# Binder mutations against a Flavobacteriaceae sigma factor 70 region 4 protein

The binder covers a largely helical surface of its target, an RNA polymerase sigma factor 70 region 4 type 2 domain-containing protein from Flavobacteriaceae. Nonpolar side chains line this surface, with charged ones along its edges. The binder has 79 residues and makes contact through two helices. All structures and binding outcomes here are computational predictions, not measurements.

Target sequence: MEKIQIDTLVVFVQEDSGNSMERLISQVKIEIENLPPKCKQSFILSKQEGLTNIEIAEHLNISTKTVEGHITKAFSILRKTLDPKINGVFLLLFGIDLKQKI

Starting design: SKEEIRAEAREKIDRAIDVFEDRLFRVAFAVDRAGSPEERRRLYQNLENSFNELAGTVMAILAQLEEELEEEEAREANQ

Mutated residues always belong to the binder. Each design is built from and compared with the working design, the best so far, which is initially the starting design.

## Asp14 to Asn and Leu47 to Gln

This design is predicted to impair binding and is not kept. In helix 1, Asn14 gives up the salt bridge to target Lys99. In helix 2, Gln47 still meets target Met21 but loses Ile25, plausibly because an amide suits this nonpolar patch poorly.

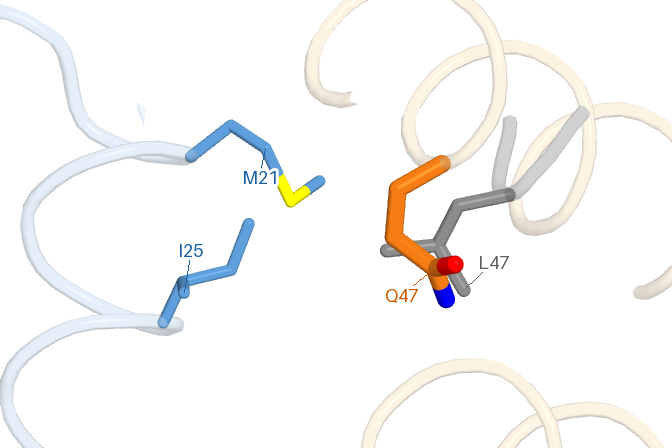
Leu47 to Gln beside target Met21 and Ile25, with the old side chain gray, the new one orange and target residues blue. In every panel, a dashed line is a polar contact in that particular model; only those that persist from model to model count as bonds in the text.

## Arg6 to Tyr, Tyr44 to Phe and Ala55 to Leu

The predicted effect is strongly negative. Tyr6 loses arginine's hydrogen bond to the backbone of target Ile102, while Phe44 keeps its contacts and adds target Met21. Leu55 meets target Phe90 and Phe94 as alanine does, but binder Phe51 loses Phe94, suggesting crowding.

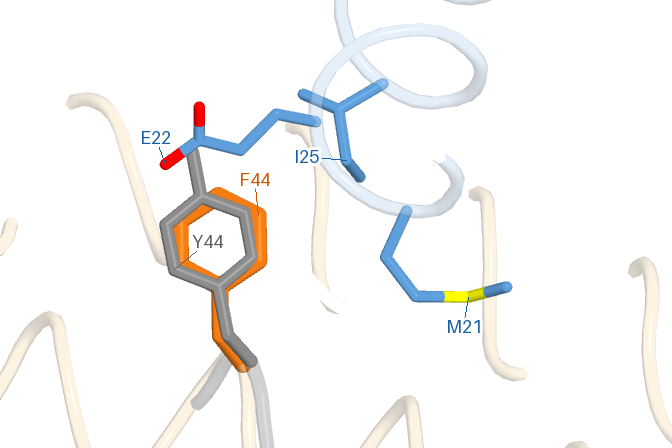
Tyr44 to Phe beside target Met21, Glu22 and Ile25.

## Ile17 to Val and Phe51 to Tyr

Together these are predicted to destabilize the complex greatly. The shorter Val17 no longer reaches target Leu98. Phe51 sits among target Met21, Val89, Phe90, Leu93 and Phe94; tyrosine hydrogen-bonds to the Phe90 backbone but loses Met21 and Phe94. A hydroxyl may fit this hydrophobic cluster badly.

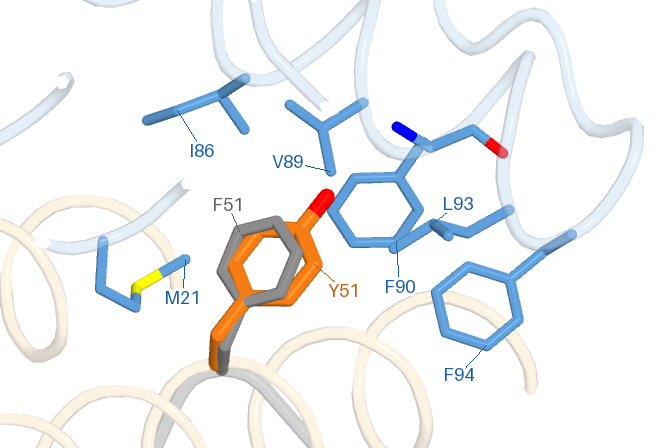
Phe51 to Tyr among target Met21, Val89, Phe90, Leu93 and Phe94.

## Phe20 to Ile, Asp22 to Asn and Phe25 to Ala

The three mutations are predicted to impair binding. Phe25 fills a pocket of target Val28, Phe43, Phe75, Leu78 and Leu82, which alanine probably leaves mostly empty. Asn22 reduces the salt bridge with target Lys47 to a hydrogen bond, and Ile20 retains target Ile86.

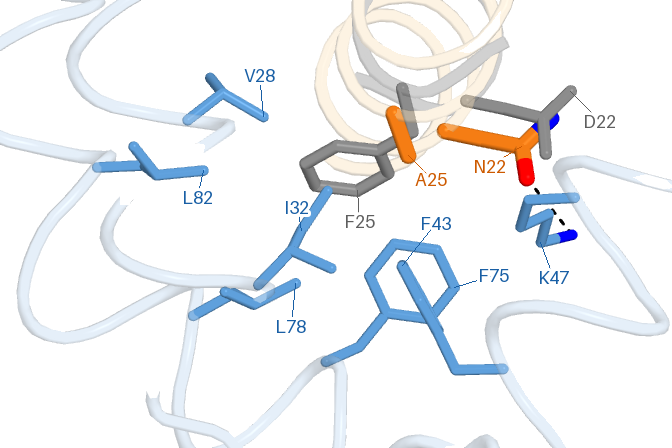
Phe25 to Ala and Asp22 to Asn near target Val28, Phe43, Lys47, Phe75, Leu78 and Leu82.

## Asp14 to Leu and Ala55 to Lys

A large negative effect is predicted. Leu14 cannot form the salt bridge to target Lys99. Lys55 brings a long, charged side chain against target Phe90 and Phe94, and may displace binder Phe51, which loses target Leu93 and Phe94.

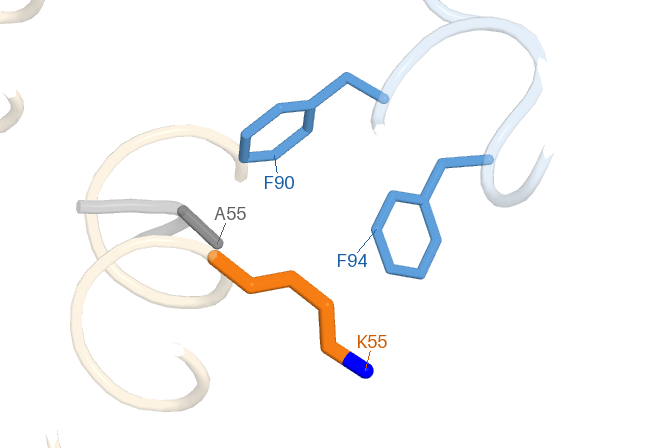
Ala55 to Lys beside target Phe90 and Phe94.

## Glu21 to Leu and Asp22 to Glu

This pair is predicted to improve binding, and both mutations enter the working design. Glu21 forms a salt bridge with target Arg79 but lies near the like-charged target Asp83. Leucine likely relieves that repulsion while resting against target Phe75, Arg79 and Ile86. The longer Glu22 keeps the bridge to target Lys47 and also reaches Phe75. Binder Asp14 now pairs with Arg79.

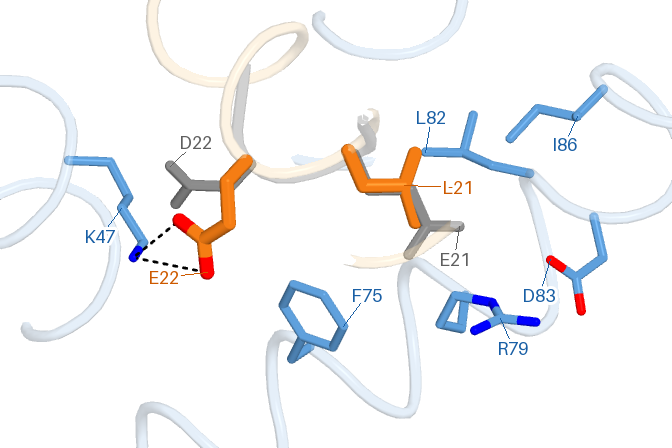
Glu21 to Leu and Asp22 to Glu near target Lys47, Phe75, Arg79, Asp83 and Ile86.

## Gly56 to Ala and Leu65 to Ala

The predicted effect is neutral, so the working design stands. Position 56 has no lasting target contact with either residue, and Leu65 only grazes target Lys101 and Ile102, so shortening it probably costs little.

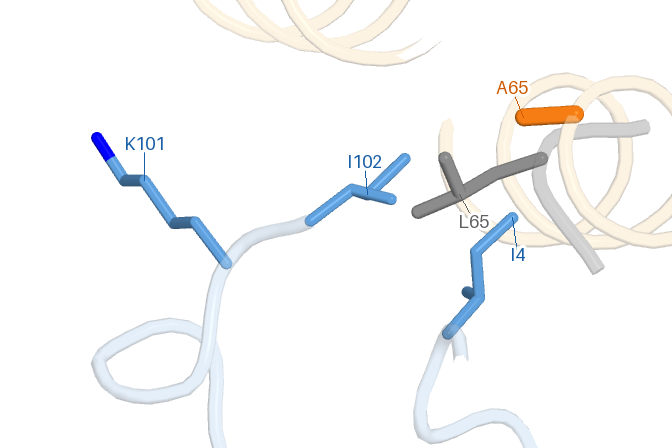
Leu65 to Ala near target Lys101 and Ile102.

## Asp14 to Pro, Phe29 to Tyr and Leu54 to Tyr

This combination is predicted to destabilize the complex. Pro14 loses the salt bridge and hydrogen bond with target Arg79 and may distort helix 1. Phe29 touches target Ile32, Phe43, Ile44, Lys47 and Gln48, whereas tyrosine keeps only Gln48. Tyr54 adds target Ile86, evidently without compensating.

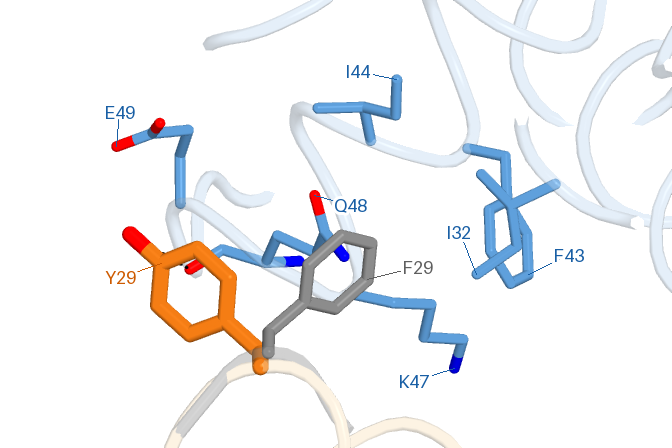
Phe29 to Tyr among target Ile32, Phe43, Ile44, Lys47 and Gln48.

## Ile13 to Val, Arg33 to Glu and Leu54 to Gln

Predicted binding is essentially unchanged, and the mutations are not retained. Val13 still touches target Ile102. Glu33 turns a salt bridge with target Glu49 into a like-charge approach but hydrogen-bonds to target Gln48. Gln54 lets go of target Phe90. The lost contacts appear dispensable here.

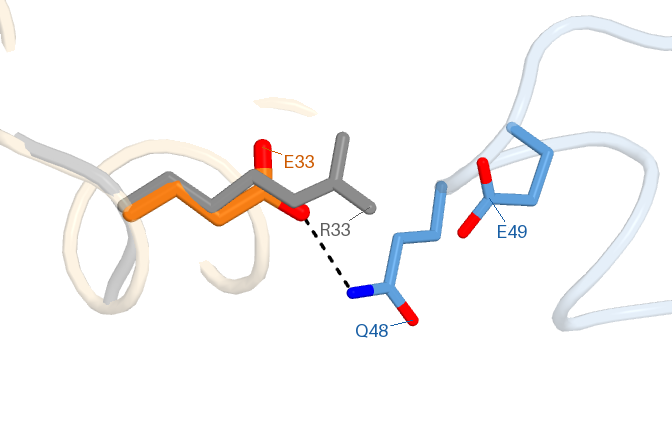
Arg33 to Glu beside target Gln48 and Glu49.

## Leu21 to Pro, Phe29 to Tyr and Leu47 to Phe

These mutations are predicted to impair binding severely. The binder cannot be placed reliably, so its new contacts are unknown. All three replace interface residues, and proline in the middle of helix 1 is a plausible source of disruption.

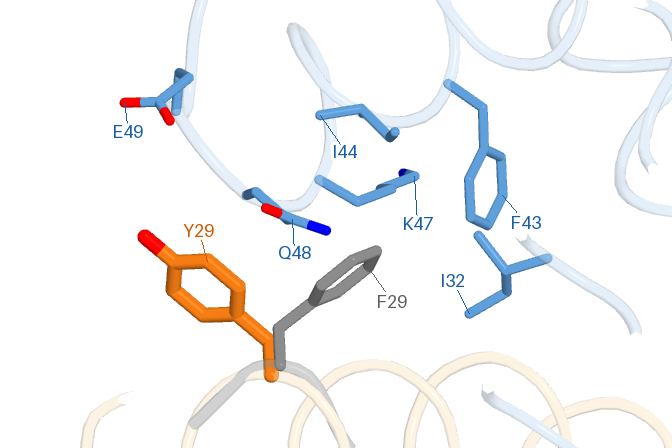
Phe29 to Tyr with target Ile32, Phe43, Ile44, Lys47 and Gln48.

## Ala9 to Glu, Leu21 to Arg and Glu22 to Ile

The predicted effect is strongly negative, and no dependable binding arrangement emerges. Arg21 would put a positive charge beside target Arg79, and Ile22 could not pair with target Lys47, but both explanations are conjecture. Ala9 has no persistent contact to lose.

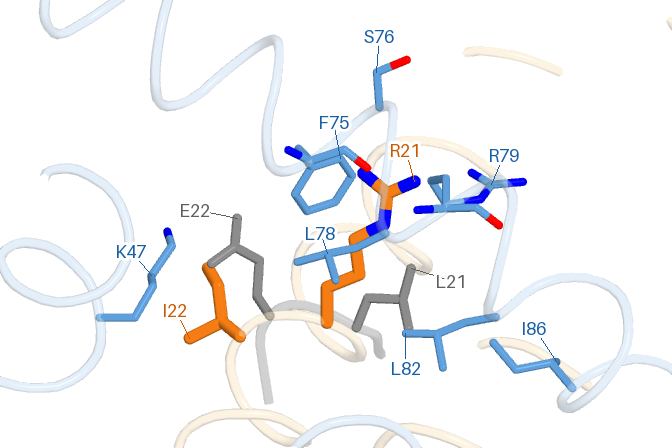
Leu21 to Arg and Glu22 to Ile, overlaid on the working design's pose near target Lys47, Phe75 and Arg79.

## Arg6 to Ile and Leu21 to Phe

The pair is predicted to impair binding. Ile6 drops a marginal contact with target Lys101 and Ile102. Phe21 keeps leucine's partners and adds target Leu82, but binder Phe25 loses that residue, so the larger ring may intrude on its neighbor.

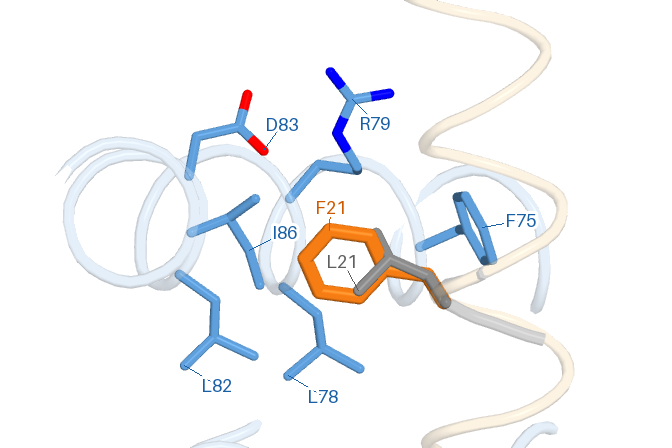
Leu21 to Phe among target Phe75, Arg79, Leu82 and Ile86.

## Phe25 to Ile and Leu47 to Trp

A less stable complex is predicted. Ile25 in the binder loses target Val28, Leu78 and Leu82, suggesting that a branched side chain cannot fill the pocket as the ring does. Trp47 touches the same target residues as leucine, Met21 and Ile25.

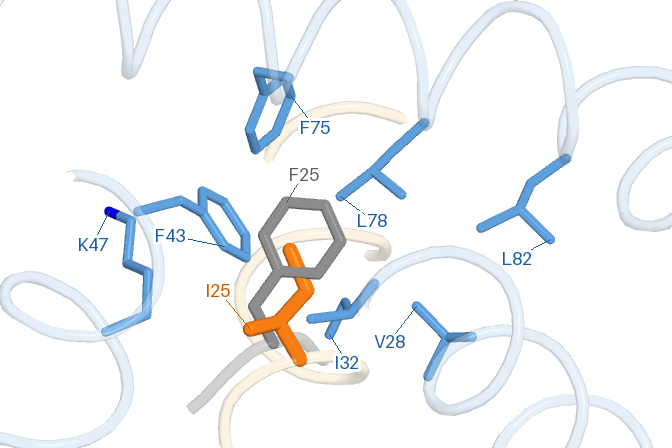
Phe25 to Ile among target Val28, Phe43, Phe75, Leu78 and Leu82.

## Leu21 to Phe, Ala28 to Val and Ala55 to Met

Here the predicted effect is negative. Phe21 again takes target Leu82 as binder Phe25 loses it, and now also gives up target Phe75 and Ile86. Val28 in the binder sits more closely against target Ile25, Val28 and Lys29, while Met55 loses target Phe94.

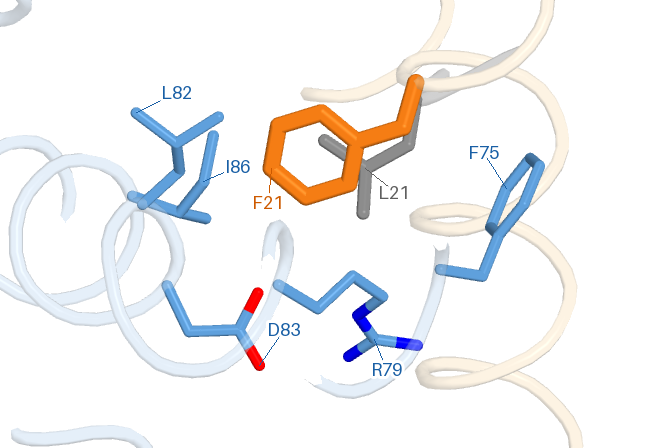
Leu21 to Phe near target Phe75, Arg79, Leu82 and Ile86.

## Asp14 to Phe, Ile17 to Val and Glu22 to Met

This design is predicted to destabilize the complex. All three positions stay in contact, but Phe14 and Met22 replace the salt bridges to target Arg79 and Lys47 with nonpolar packing. These basic residues seem to prefer acidic partners.

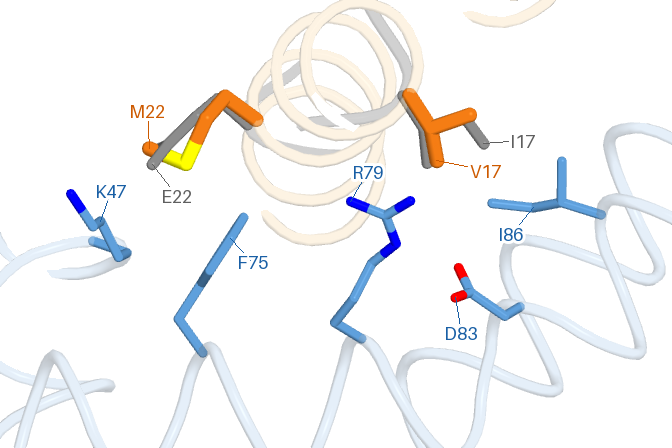
Ile17 to Val and Glu22 to Met near target Lys47, Phe75 and Arg79.

## Asp32 to Tyr, Arg33 to Asn and Leu62 to Asn

Predicted binding is greatly impaired. Tyr32 and Asn33 lose the salt bridges to target Lys29 and Glu49, and Asn62 only brushes target Lys101, which leucine rests against. Since the Glu49 bridge proved expendable earlier, the other losses may matter more.

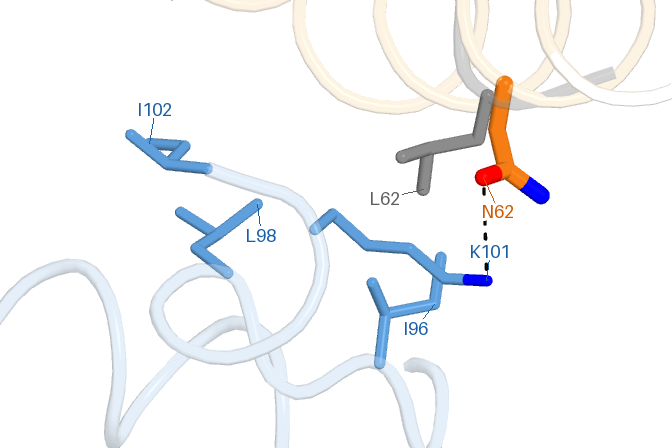
Leu62 to Asn near target Ile96, Leu98, Lys101 and Ile102.

## Asp18 to Tyr, Leu24 to Met and Asp32 to Glu

The predicted effect of this set is negative. Tyr18 keeps target Phe75 but loses the salt bridge to Arg79, and Glu32 touches target Lys29 without forming aspartate's bridge. Met24 exchanges target Ile25 for Leu82. Weaker charge pairing is a likely contributor.

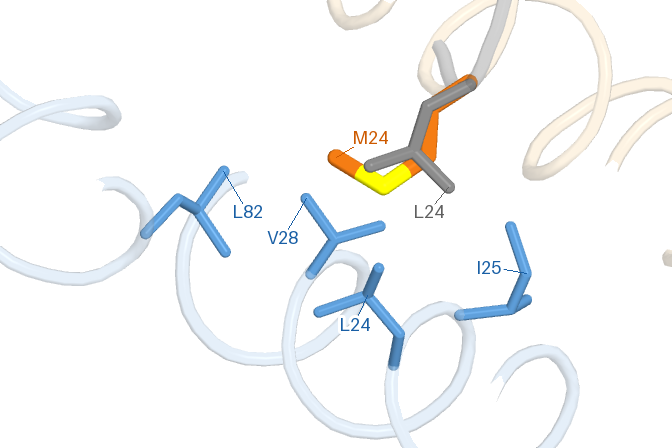
Binder Leu24 to Met among target Leu24, Ile25, Val28 and Leu82.

## Arg23 to Ile, Arg26 to Asp and Val31 to Leu

These mutations are predicted to stabilize the complex, and all three join the working design. Arg26 sits near the like-charged target Lys47, whereas Asp26 forms a salt bridge with it. Leu31 rests on target Ile25, which valine scarcely reaches. Position 23 makes no lasting contact either way. The charge reversal is a plausible contributor, though it is not tested alone.

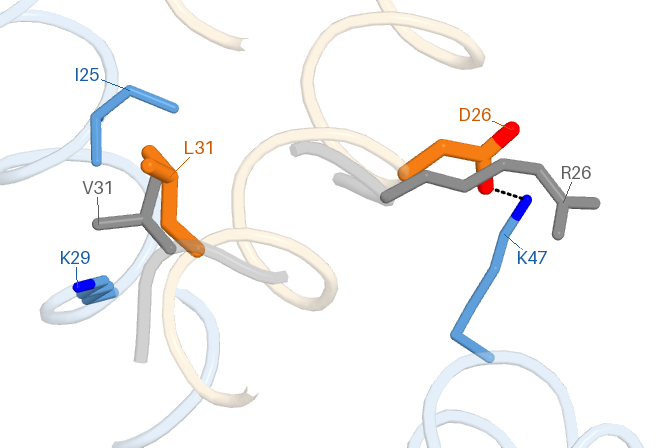
Arg26 to Asp and Val31 to Leu near target Ile25, Lys29 and Lys47.

## Leu24 to Tyr and Tyr44 to Met

The pair is predicted to impair binding sharply and is not kept. Tyr24 adds packing with target Leu24 and Leu82 and a hydrogen bond to the former's backbone, while Met44 retains target Met21, Glu22 and Ile25. Binder residues 20, 21 and 27 each lose a contact, hinting at crowding, but the contacts do not fully explain so large an effect.

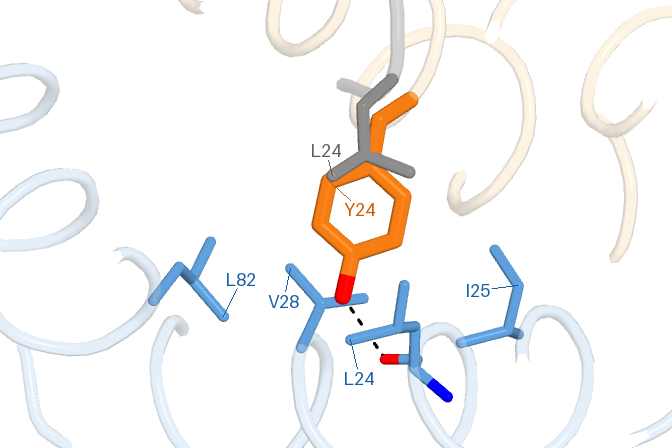
Binder Leu24 to Tyr among target Leu24, Ile25, Val28 and Leu82.

## The final design

The best design carries Glu21 to Leu, Asp22 to Glu, Arg23 to Ile, Arg26 to Asp and Val31 to Leu. It is predicted to bind far better than the starting design, with a confidently modelled interface.

Final sequence: SKEEIRAEAREKIDRAIDVFLEILFDVAFALDRAGSPEERRRLYQNLENSFNELAGTVMAILAQLEEELEEEEAREANQ

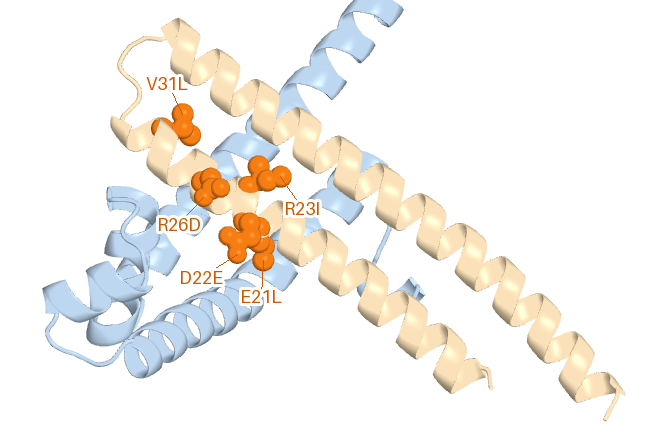
The final complex, with the target pale blue, the binder pale orange and side chains that differ from the start as orange spheres.

## What the target wants from a binder

Because mutations are made in groups, individual preferences are inferences. The predictions favor a hydrophobic core with closely fitted side chains. In binder helix 1, this means Phe25 in the pocket around target Phe43 and Leu78, Phe29 against target Ile32 and Ile44, and leucines at 21, 24 and 31. In helix 2, Tyr44 and Leu47 cover target Met21 and Ile25, while Phe51 and a small Ala55 meet target Phe90 and Phe94.

Around that core, the predictions favor acidic binder residues facing the target's basic ones: Asp14 and Asp18 for Arg79, Glu22 and Asp26 for Lys47, and Asp32 for Lys29. Binder positions 13, 33, 54, 56 and 65 appear more tolerant.

They disfavor removing those acids, shrinking Phe25, adding a hydroxyl to Phe29 or Phe51, enlarging Leu24 or Ala55, placing charge or an aromatic ring at position 21, and introducing proline into helix 1.